Researcher: The target is a DUF2533 family protein from Bacillaceae: MSVHLQIADQIKKHRQAQKQFQQMDQKREAAIEKAVSEAKQGKPFTTTAINRITEEMNQLAKLYQLPTRKLVTVEMVKTYALRMQK

The starting antibody Fv is: VH: QVQLVESGGGVVRPGRSLRLSCAASGFTFSSSDMNWVRQAPGKGLEWVAYIKKGGSEKYYRDSVKGRFTISRDDSKNTLYLQMNSLRTEDTAVYYCARLVLPMFKESPSPGEGDVWGLGTTVTVSS VL: DIVMTQSPLSLSVTPGEPASISCRSSQSLTRKSGLTFLDWYLQKPGHSPQLLIYLASNRFSGVPDRFSGSGSGTEYTLKISRVEAEDVGVYYCMQSLRIRYTFGQGTKLEIK

This is the structural model for those sequences.
Amino acid sequence: MSVHLQIADQIKKHRQAQKQFQQMDQKREAAIEKAVSEAKQGKPFTTTAINRITEEMNQLAKLYQLPTRKLVTVEMVKTYALRMQK
Amino acid sequence: QVQLVESGGGVVRPGRSLRLSCAASGFTFSSSDMNWVRQAPGKGLEWVAYIKKGGSEKYYRDSVKGRFTISRDDSKNTLYLQMNSLRTEDTAVYYCARLVLPMFKESPSPGEGDVWGLGTTVTVSS
Amino acid sequence: DIVMTQSPLSLSVTPGEPASISCRSSQSLTRKSGLTFLDWYLQKPGHSPQLLIYLASNRFSGVPDRFSGSGSGTEYTLKISRVEAEDVGVYYCMQSLRIRYTFGQGTKLEIK
Repeated sequence: MSVHLQIADQIKKHRQAQKQFQQMDQKREAAIEKAVSEAKQGKPFTTTAINRITEEMNQLAKLYQLPTRKLVTVEMVKTYALRMQK
Repeated sequence: QVQLVESGGGVVRPGRSLRLSCAASGFTFSSSDMNWVRQAPGKGLEWVAYIKKGGSEKYYRDSVKGRFTISRDDSKNTLYLQMNSLRTEDTAVYYCARLVLPMFKESPSPGEGDVWGLGTTVTVSS
Repeated sequence: DIVMTQSPLSLSVTPGEPASISCRSSQSLTRKSGLTFLDWYLQKPGHSPQLLIYLASNRFSGVPDRFSGSGSGTEYTLKISRVEAEDVGVYYCMQSLRIRYTFGQGTKLEIK
């Protein structure tokens, strides 16, 4: 396989990884919003689903040098929920 | 790249109305919470209004509540501010802004942070 | 609303010298998570504001490392280790704890 084909293949894989990362980030944002909504209502919630996505995103980020995401704590969700309360 | 462009400012007399528009490009507008921030001549920054992604939640500073309405059209990537019953104290440059709280990210890139427009000037004088 | 108070309101600095701007909030911006919801903005003459520091101490992407932020609770400081001509403008602190954002009065930085 020529160097030109190897470089072209790496660029394609990186573009695919960027698209996948963006899709996972959208799902992560939706999971965060769900947890925030439950926190606003005083309902029990967890961050397990959020952090499963976060760990998958960080694995991909390590391979393709994409930005990493923080693991999300229950206290972070509670703090975010309070921003819209007086 | 990531850009916000305001329009619709002008000079009007007290009691009149204006509608400001803000055209967004270079990011997924429908996934972003949006704000209006104003700055009176020679004065500091003052937050005016907020609208959540999806448009379900809106908040206003007390001095404009009942007179101003923030809205969005995600199909046109456009944010609006309807300003009714304008007063001289509403005279300002009005900025459209995406204000992001990056508490869930370790190191947000430039495209993931705050974006401000160039502003549009509203002058309310008799 | 959370009141933000800056000092000084005006500052004149010789190029290469340090500068320090203080900001105080009427209530704590630090939450149990340890996060402090205080941002710093620079508005250069004729421009819209730009983010410098978020969550009290984090430099935003592209901000030179001569800018640093510190503080927690109700008191915060922005420091510029060596002022350059491009640093001229008005600096604002802003609380990001509540959606009803509030800004300090601004500190105008000028070069001597």

Modeller: All structures and outcomes here come from computational predictions assessed at the interface, not from measurements.

Researcher: Numbering each chain sequentially, what do heavy Y50T, light R31L and light R98A do?

Modeller: The modelled interface deteriorates, so the start remains the working design. Light Leu31 keeps target Thr79 and adds Arg83, light Ala98 meets target Lys86, and heavy Thr50 loses a faint contact with target Met84. The pose shifts, separating heavy Leu101 from target Arg83 and heavy Met103 from target Met76, which may outweigh the additions.

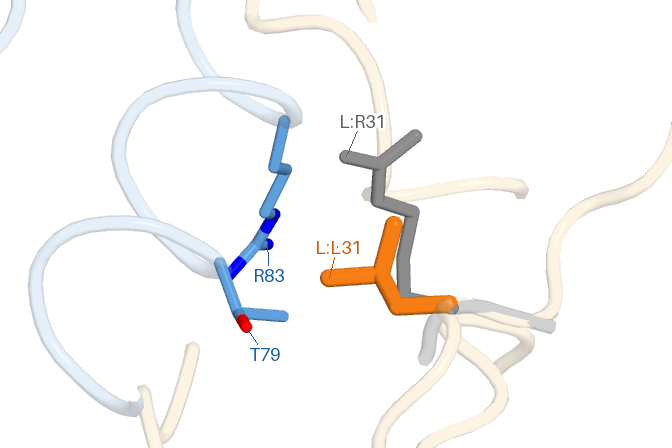
Light R31L near target Thr79 and Arg83, with the old binder overlaid on the new pose, the old side chain gray, the new orange and target residues blue. Each close-up shows one of several predicted models, with close polar atoms joined by dashes; the text goes by what most predictions agree on, which may be fewer bonds.

Researcher: What about heavy S107T with heavy E112R?

Modeller: A predicted loss, and both are dropped. Heavy Glu112 forms a salt bridge with target Arg69, whereas arginine puts like charges together, a plausible cause. Heavy Thr107 also loses a marginal contact with target Pro67, and heavy Phe104 its backbone hydrogen bond with target Lys70.

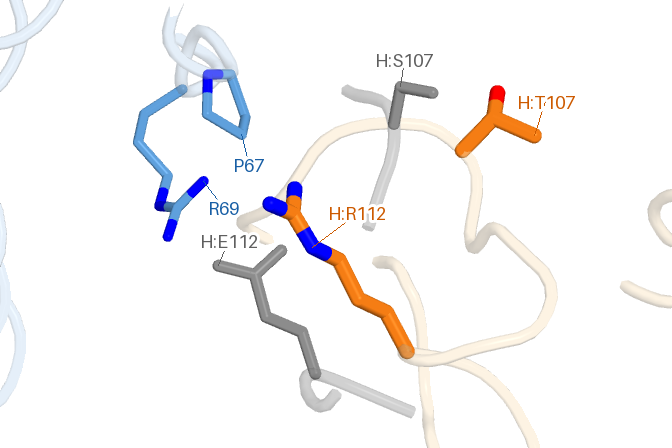
Heavy E112R and S107T with target Pro67 and Arg69.

Researcher: And light Y101K?

Modeller: Predicted affinity falls, so tyrosine stays. Its hydrogen bond to target Arg83 gives way to a positive charge beside that arginine, and light Ile99 loses its backbone bond there too. Repulsion is a likely explanation.

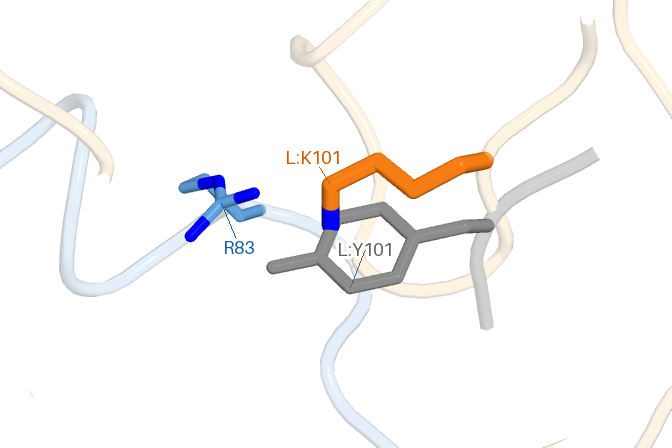
Light Y101K beside target Arg83.

Researcher: How does the mutant with heavy K105Y, light I99V and light Y101I fare?

Modeller: The modelled interface improves, and this becomes the working design. Heavy Tyr105 rests against target Arg69 as lysine does, but without the like charge. Light Val99 preserves the contacts with target Arg83 and Met84, while light Ile101 gives up the hydrogen bond to target Arg83. Relieved repulsion may explain the gain, though no mutation is isolated.

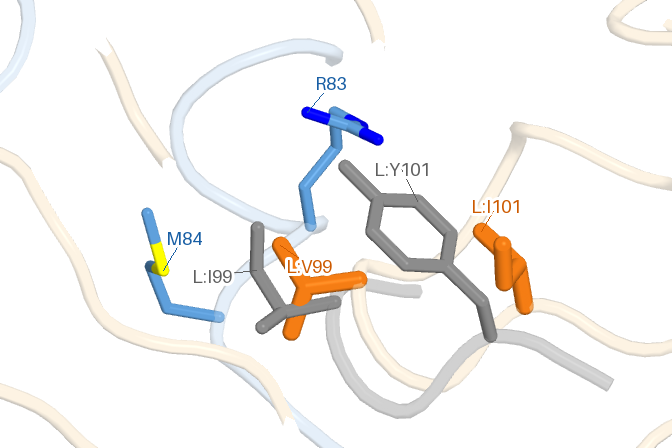
Light I99V and Y101I with target Arg83 and Met84.

Researcher: What follows from heavy G111D and light L35Q?

Modeller: A predicted gain, and both are carried forward. Heavy position 111 has no stable target contact before or after, and light position 35 still only grazes target Lys70 and Met76. The benefit may be indirect: heavy Glu106 gains a salt bridge with target Lys70, and light Arg31 a hydrogen bond to target Thr79.

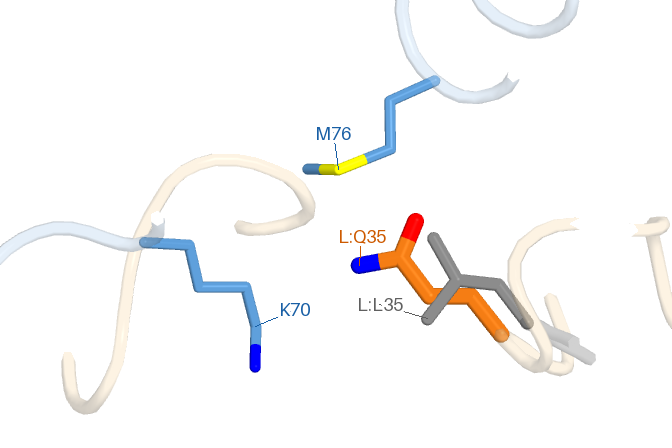
Light L35Q near target Lys70 and Met76.

Researcher: What about heavy D33Y, heavy F104N and light F37H?

Modeller: Predicted affinity falls sharply, and the mutant is discarded. Its pose is too uncertain to assign contacts. In the working design, heavy Phe104 nestles against target Ile32, Val72, Met76 and Tyr80, a hydrophobic patch that small, polar asparagine probably suits poorly. However, replacing light Phe37, against target Thr79, or heavy Asp33, near target Tyr80, may also contribute.

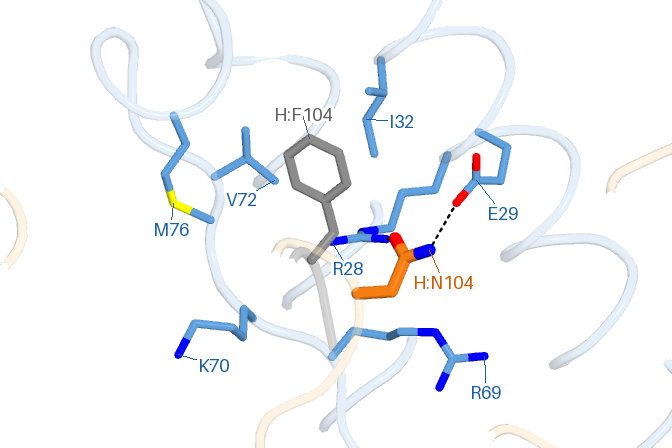
Heavy F104N with target Arg28, Ile32, Lys70, Val72 and Met76.

Researcher: And light R100S?

Modeller: Predicted affinity holds level, so arginine stays. Serine removes both the packing against target Lys86 and the like charge beside it, effects that may cancel.

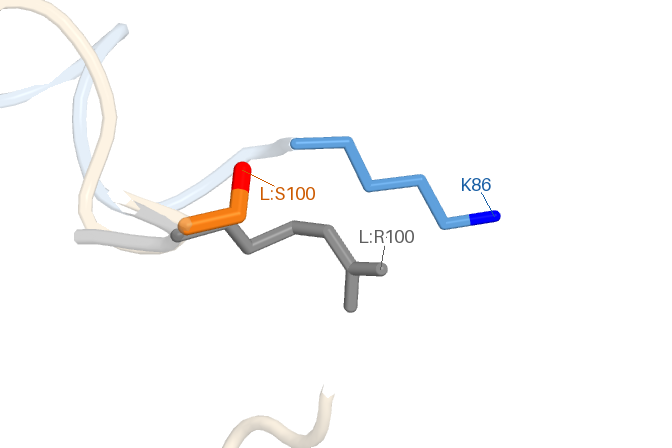
Light R100S near target Lys86.

Researcher: How about K53H, Y105Q and E106I, all heavy?

Modeller: They bring a large predicted loss, and none is kept. Heavy His53 loses lysine's salt bridges to target Glu29 and Glu33. Heavy Ile106 still lies along target Thr68, Arg69 and Lys70, but without the backbone bond to Thr68 or the salt bridge to Lys70. Heavy Gln105 stays against target Arg69. The missing charge pairs are plausible causes, though their shares are unknown.

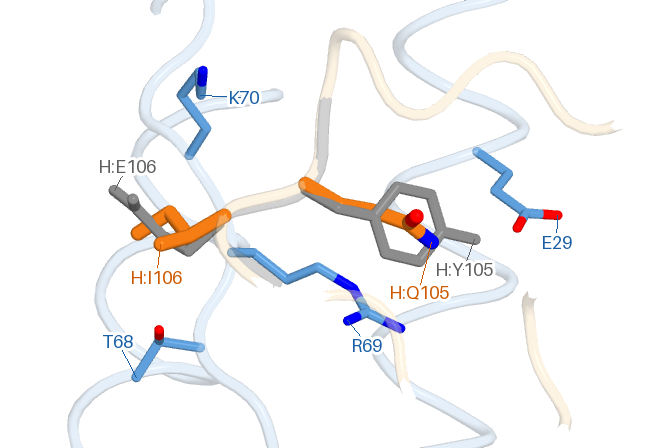
Heavy E106I and Y105Q with target Glu29, Thr68, Arg69 and Lys70.

Researcher: What do heavy Y59W and Y105F do?

Modeller: The modelled interface is about as good as before, and neither is adopted. Heavy Trp59 extends the contact with target Met84 to Gln85 and Lys86. Heavy Phe105 sits against target Arg69 like tyrosine, suggesting that the hydroxyl is dispensable.

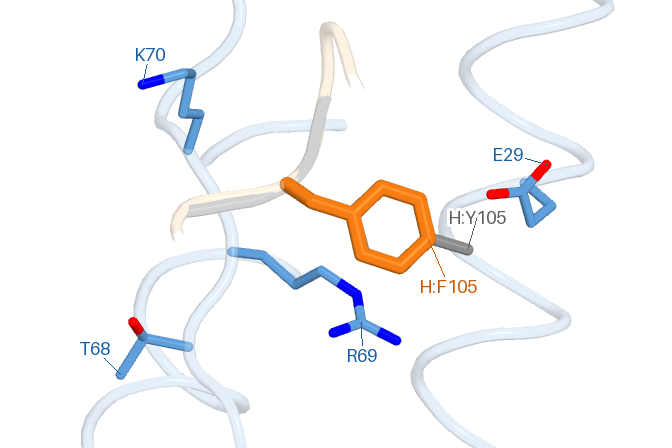
Heavy Y105F with target Glu29, Thr68, Arg69 and Lys70.

Researcher: And the reversion light V99I?

Modeller: There is no appreciable predicted change, so valine remains. Both residues touch target Arg83 and Met84 and bond to Arg83 through the backbone, so the extra methyl group seems unimportant.

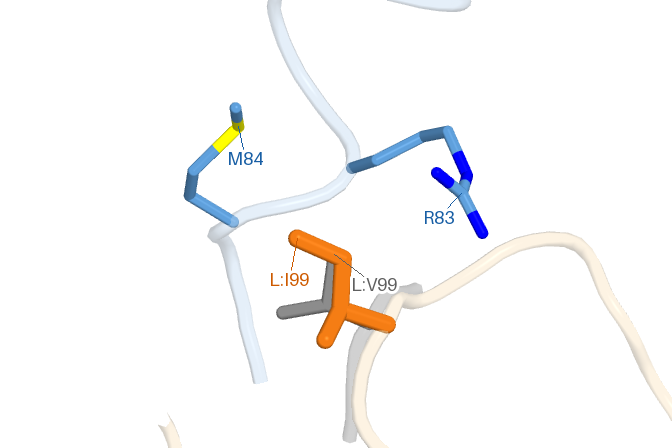
Light V99I beside target Arg83 and Met84.

Researcher: What happens with heavy L101E and E106T?

Modeller: The modelled interface deteriorates, and the pair is set aside. Heavy Leu101 lies against target Tyr80 and Arg83, whereas glutamate only brushes Tyr80. Heavy Thr106 hydrogen-bonds to target Thr68 but loses Arg69 and Lys70, salt bridge included. Either the lost hydrophobic packing or the shorter, uncharged threonine could be responsible.

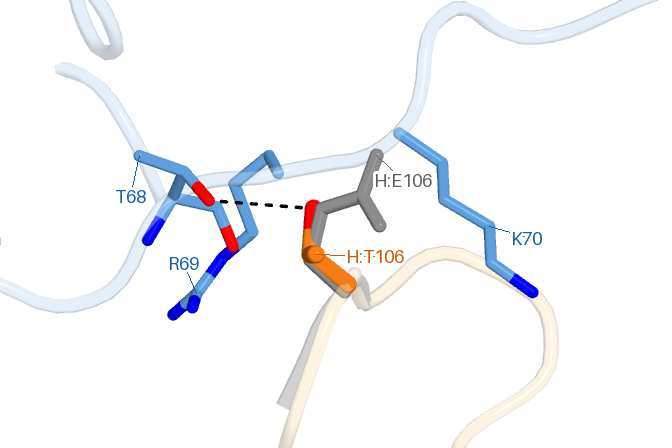
Heavy E106T with target Thr68, Arg69 and Lys70.

Researcher: What about heavy Y59W alone?

Modeller: Predicted affinity is essentially unchanged, and the working design keeps tyrosine. Tryptophan reaches target Gln85 as well as Met84, but the larger ring brings no evident benefit.

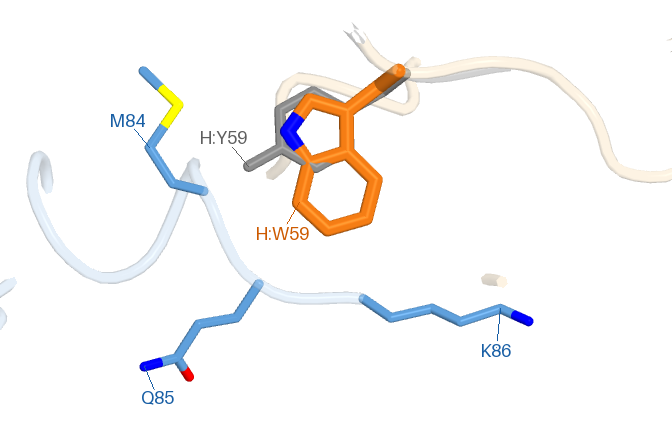
Heavy Y59W near target Met84, Gln85 and Lys86.

Researcher: And heavy Y59G with heavy F104M?

Modeller: The modelled interface deteriorates badly, so both are rejected. Heavy Gly59 has no side chain to cover target Met84. Heavy Met104 keeps the backbone bonds to target Arg28 and Lys70 but no longer reaches Ile32, perhaps because a flexible chain fills the patch less well than a ring. Heavy Glu106 also loses its backbone bond and salt bridge. Either mutation could drive the result.

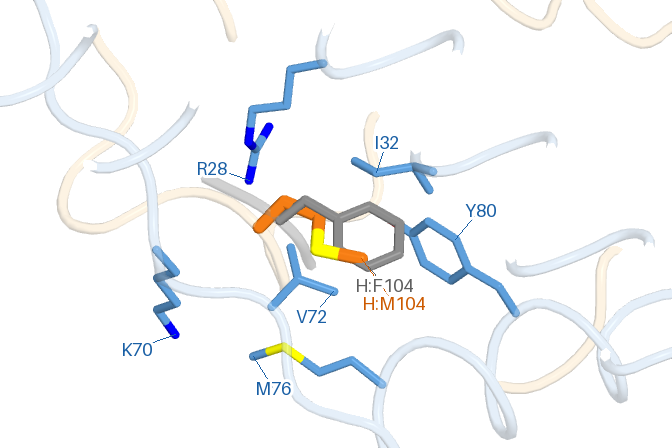
Heavy F104M with target Arg28, Ile32, Lys70, Val72, Met76 and Tyr80.

Researcher: How do heavy M103I and light R100T fare?

Modeller: The predicted loss is large, and the working design stands. Heavy Ile103 keeps target Met76 and Tyr80 but loses Thr79, while heavy Glu106 again loses its bonds to target Thr68 and Lys70. Light Thr100 leaves target Lys86. Since serine does that harmlessly, suspicion falls on the branched isoleucine, though it is not tested alone.

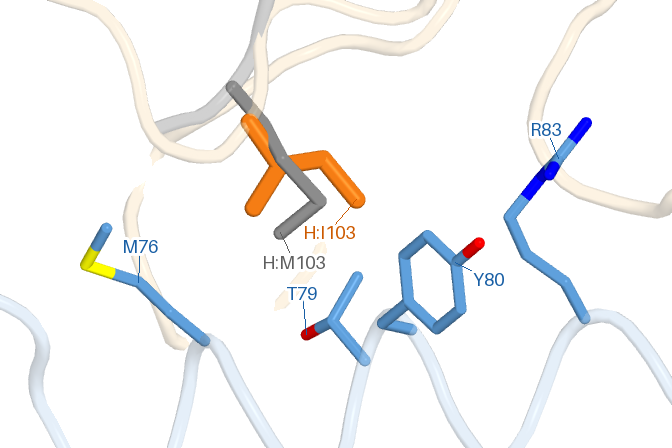
Heavy M103I with target Met76, Thr79, Tyr80 and Arg83.

Researcher: What does heavy P102F do?

Modeller: Predicted affinity rises, and the mutation joins the working design. Neither proline nor phenylalanine makes a lasting target contact. Yet heavy Ser107 gains backbone hydrogen bonding with target Thr68, and heavy Ser109 meets target Pro67, although light Ser96 loses its bond to target Arg83. Replacing the constrained proline may let CDR-H3 settle better along the target's loop.

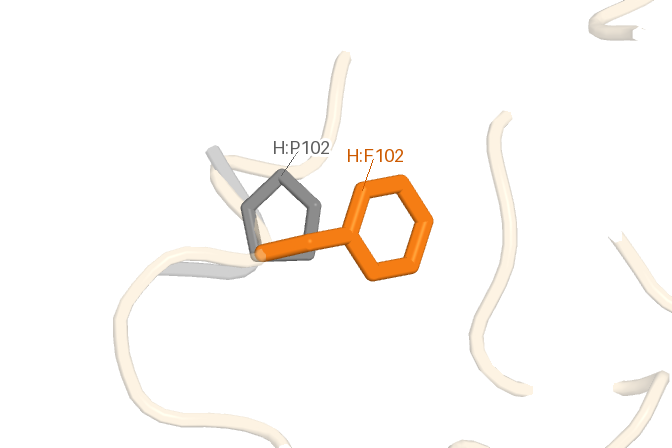
Heavy P102F, with no target residue near enough to draw.

Researcher: Which design is best overall?

Modeller: The one carrying heavy P102F, K105Y and G111D with light L35Q, I99V and Y101I. It shows a large predicted gain over the start, and its interface is confidently modelled.

Its sequence is: VH: QVQLVESGGGVVRPGRSLRLSCAASGFTFSSSDMNWVRQAPGKGLEWVAYIKKGGSEKYYRDSVKGRFTISRDDSKNTLYLQMNSLRTEDTAVYYCARLVLFMFYESPSPDEGDVWGLGTTVTVSS VL: DIVMTQSPLSLSVTPGEPASISCRSSQSLTRKSGQTFLDWYLQKPGHSPQLLIYLASNRFSGVPDRFSGSGSGTEYTLKISRVEAEDVGVYYCMQSLRVRITFGQGTKLEIK

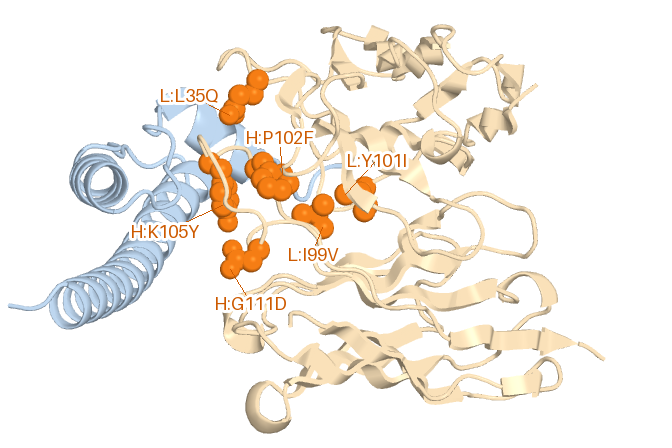
The final complex, with the target pale blue, the binder pale orange and side chains that differ from the start as orange spheres.

Researcher: What does this target want from a binder?

Modeller: The predictions favor a hydrophobic CDR-H3 center, though much of the evidence comes from combined mutations. Heavy Phe104 supplies a ring for target Ile32, Val72, Met76 and Tyr80, supported by unbranched heavy Met103 and nonpolar heavy Leu101.

Around it, they favor complementary charges: heavy Glu106 with target Lys70, heavy Glu112 with target Arg69, and heavy Lys53 by target Glu29. An uncharged aromatic suits heavy 105, and phenylalanine is preferred to proline at heavy 102, apparently for loop shape. There is latitude at light 99 for valine or isoleucine, at light 100 for arginine or serine, and at heavy 59 for tyrosine or tryptophan.

The predictions argue against positive charges facing target Arg69 or Arg83 from heavy 112 or light 101, polar replacements in the hydrophobic center, and giving up the glutamate at heavy 106.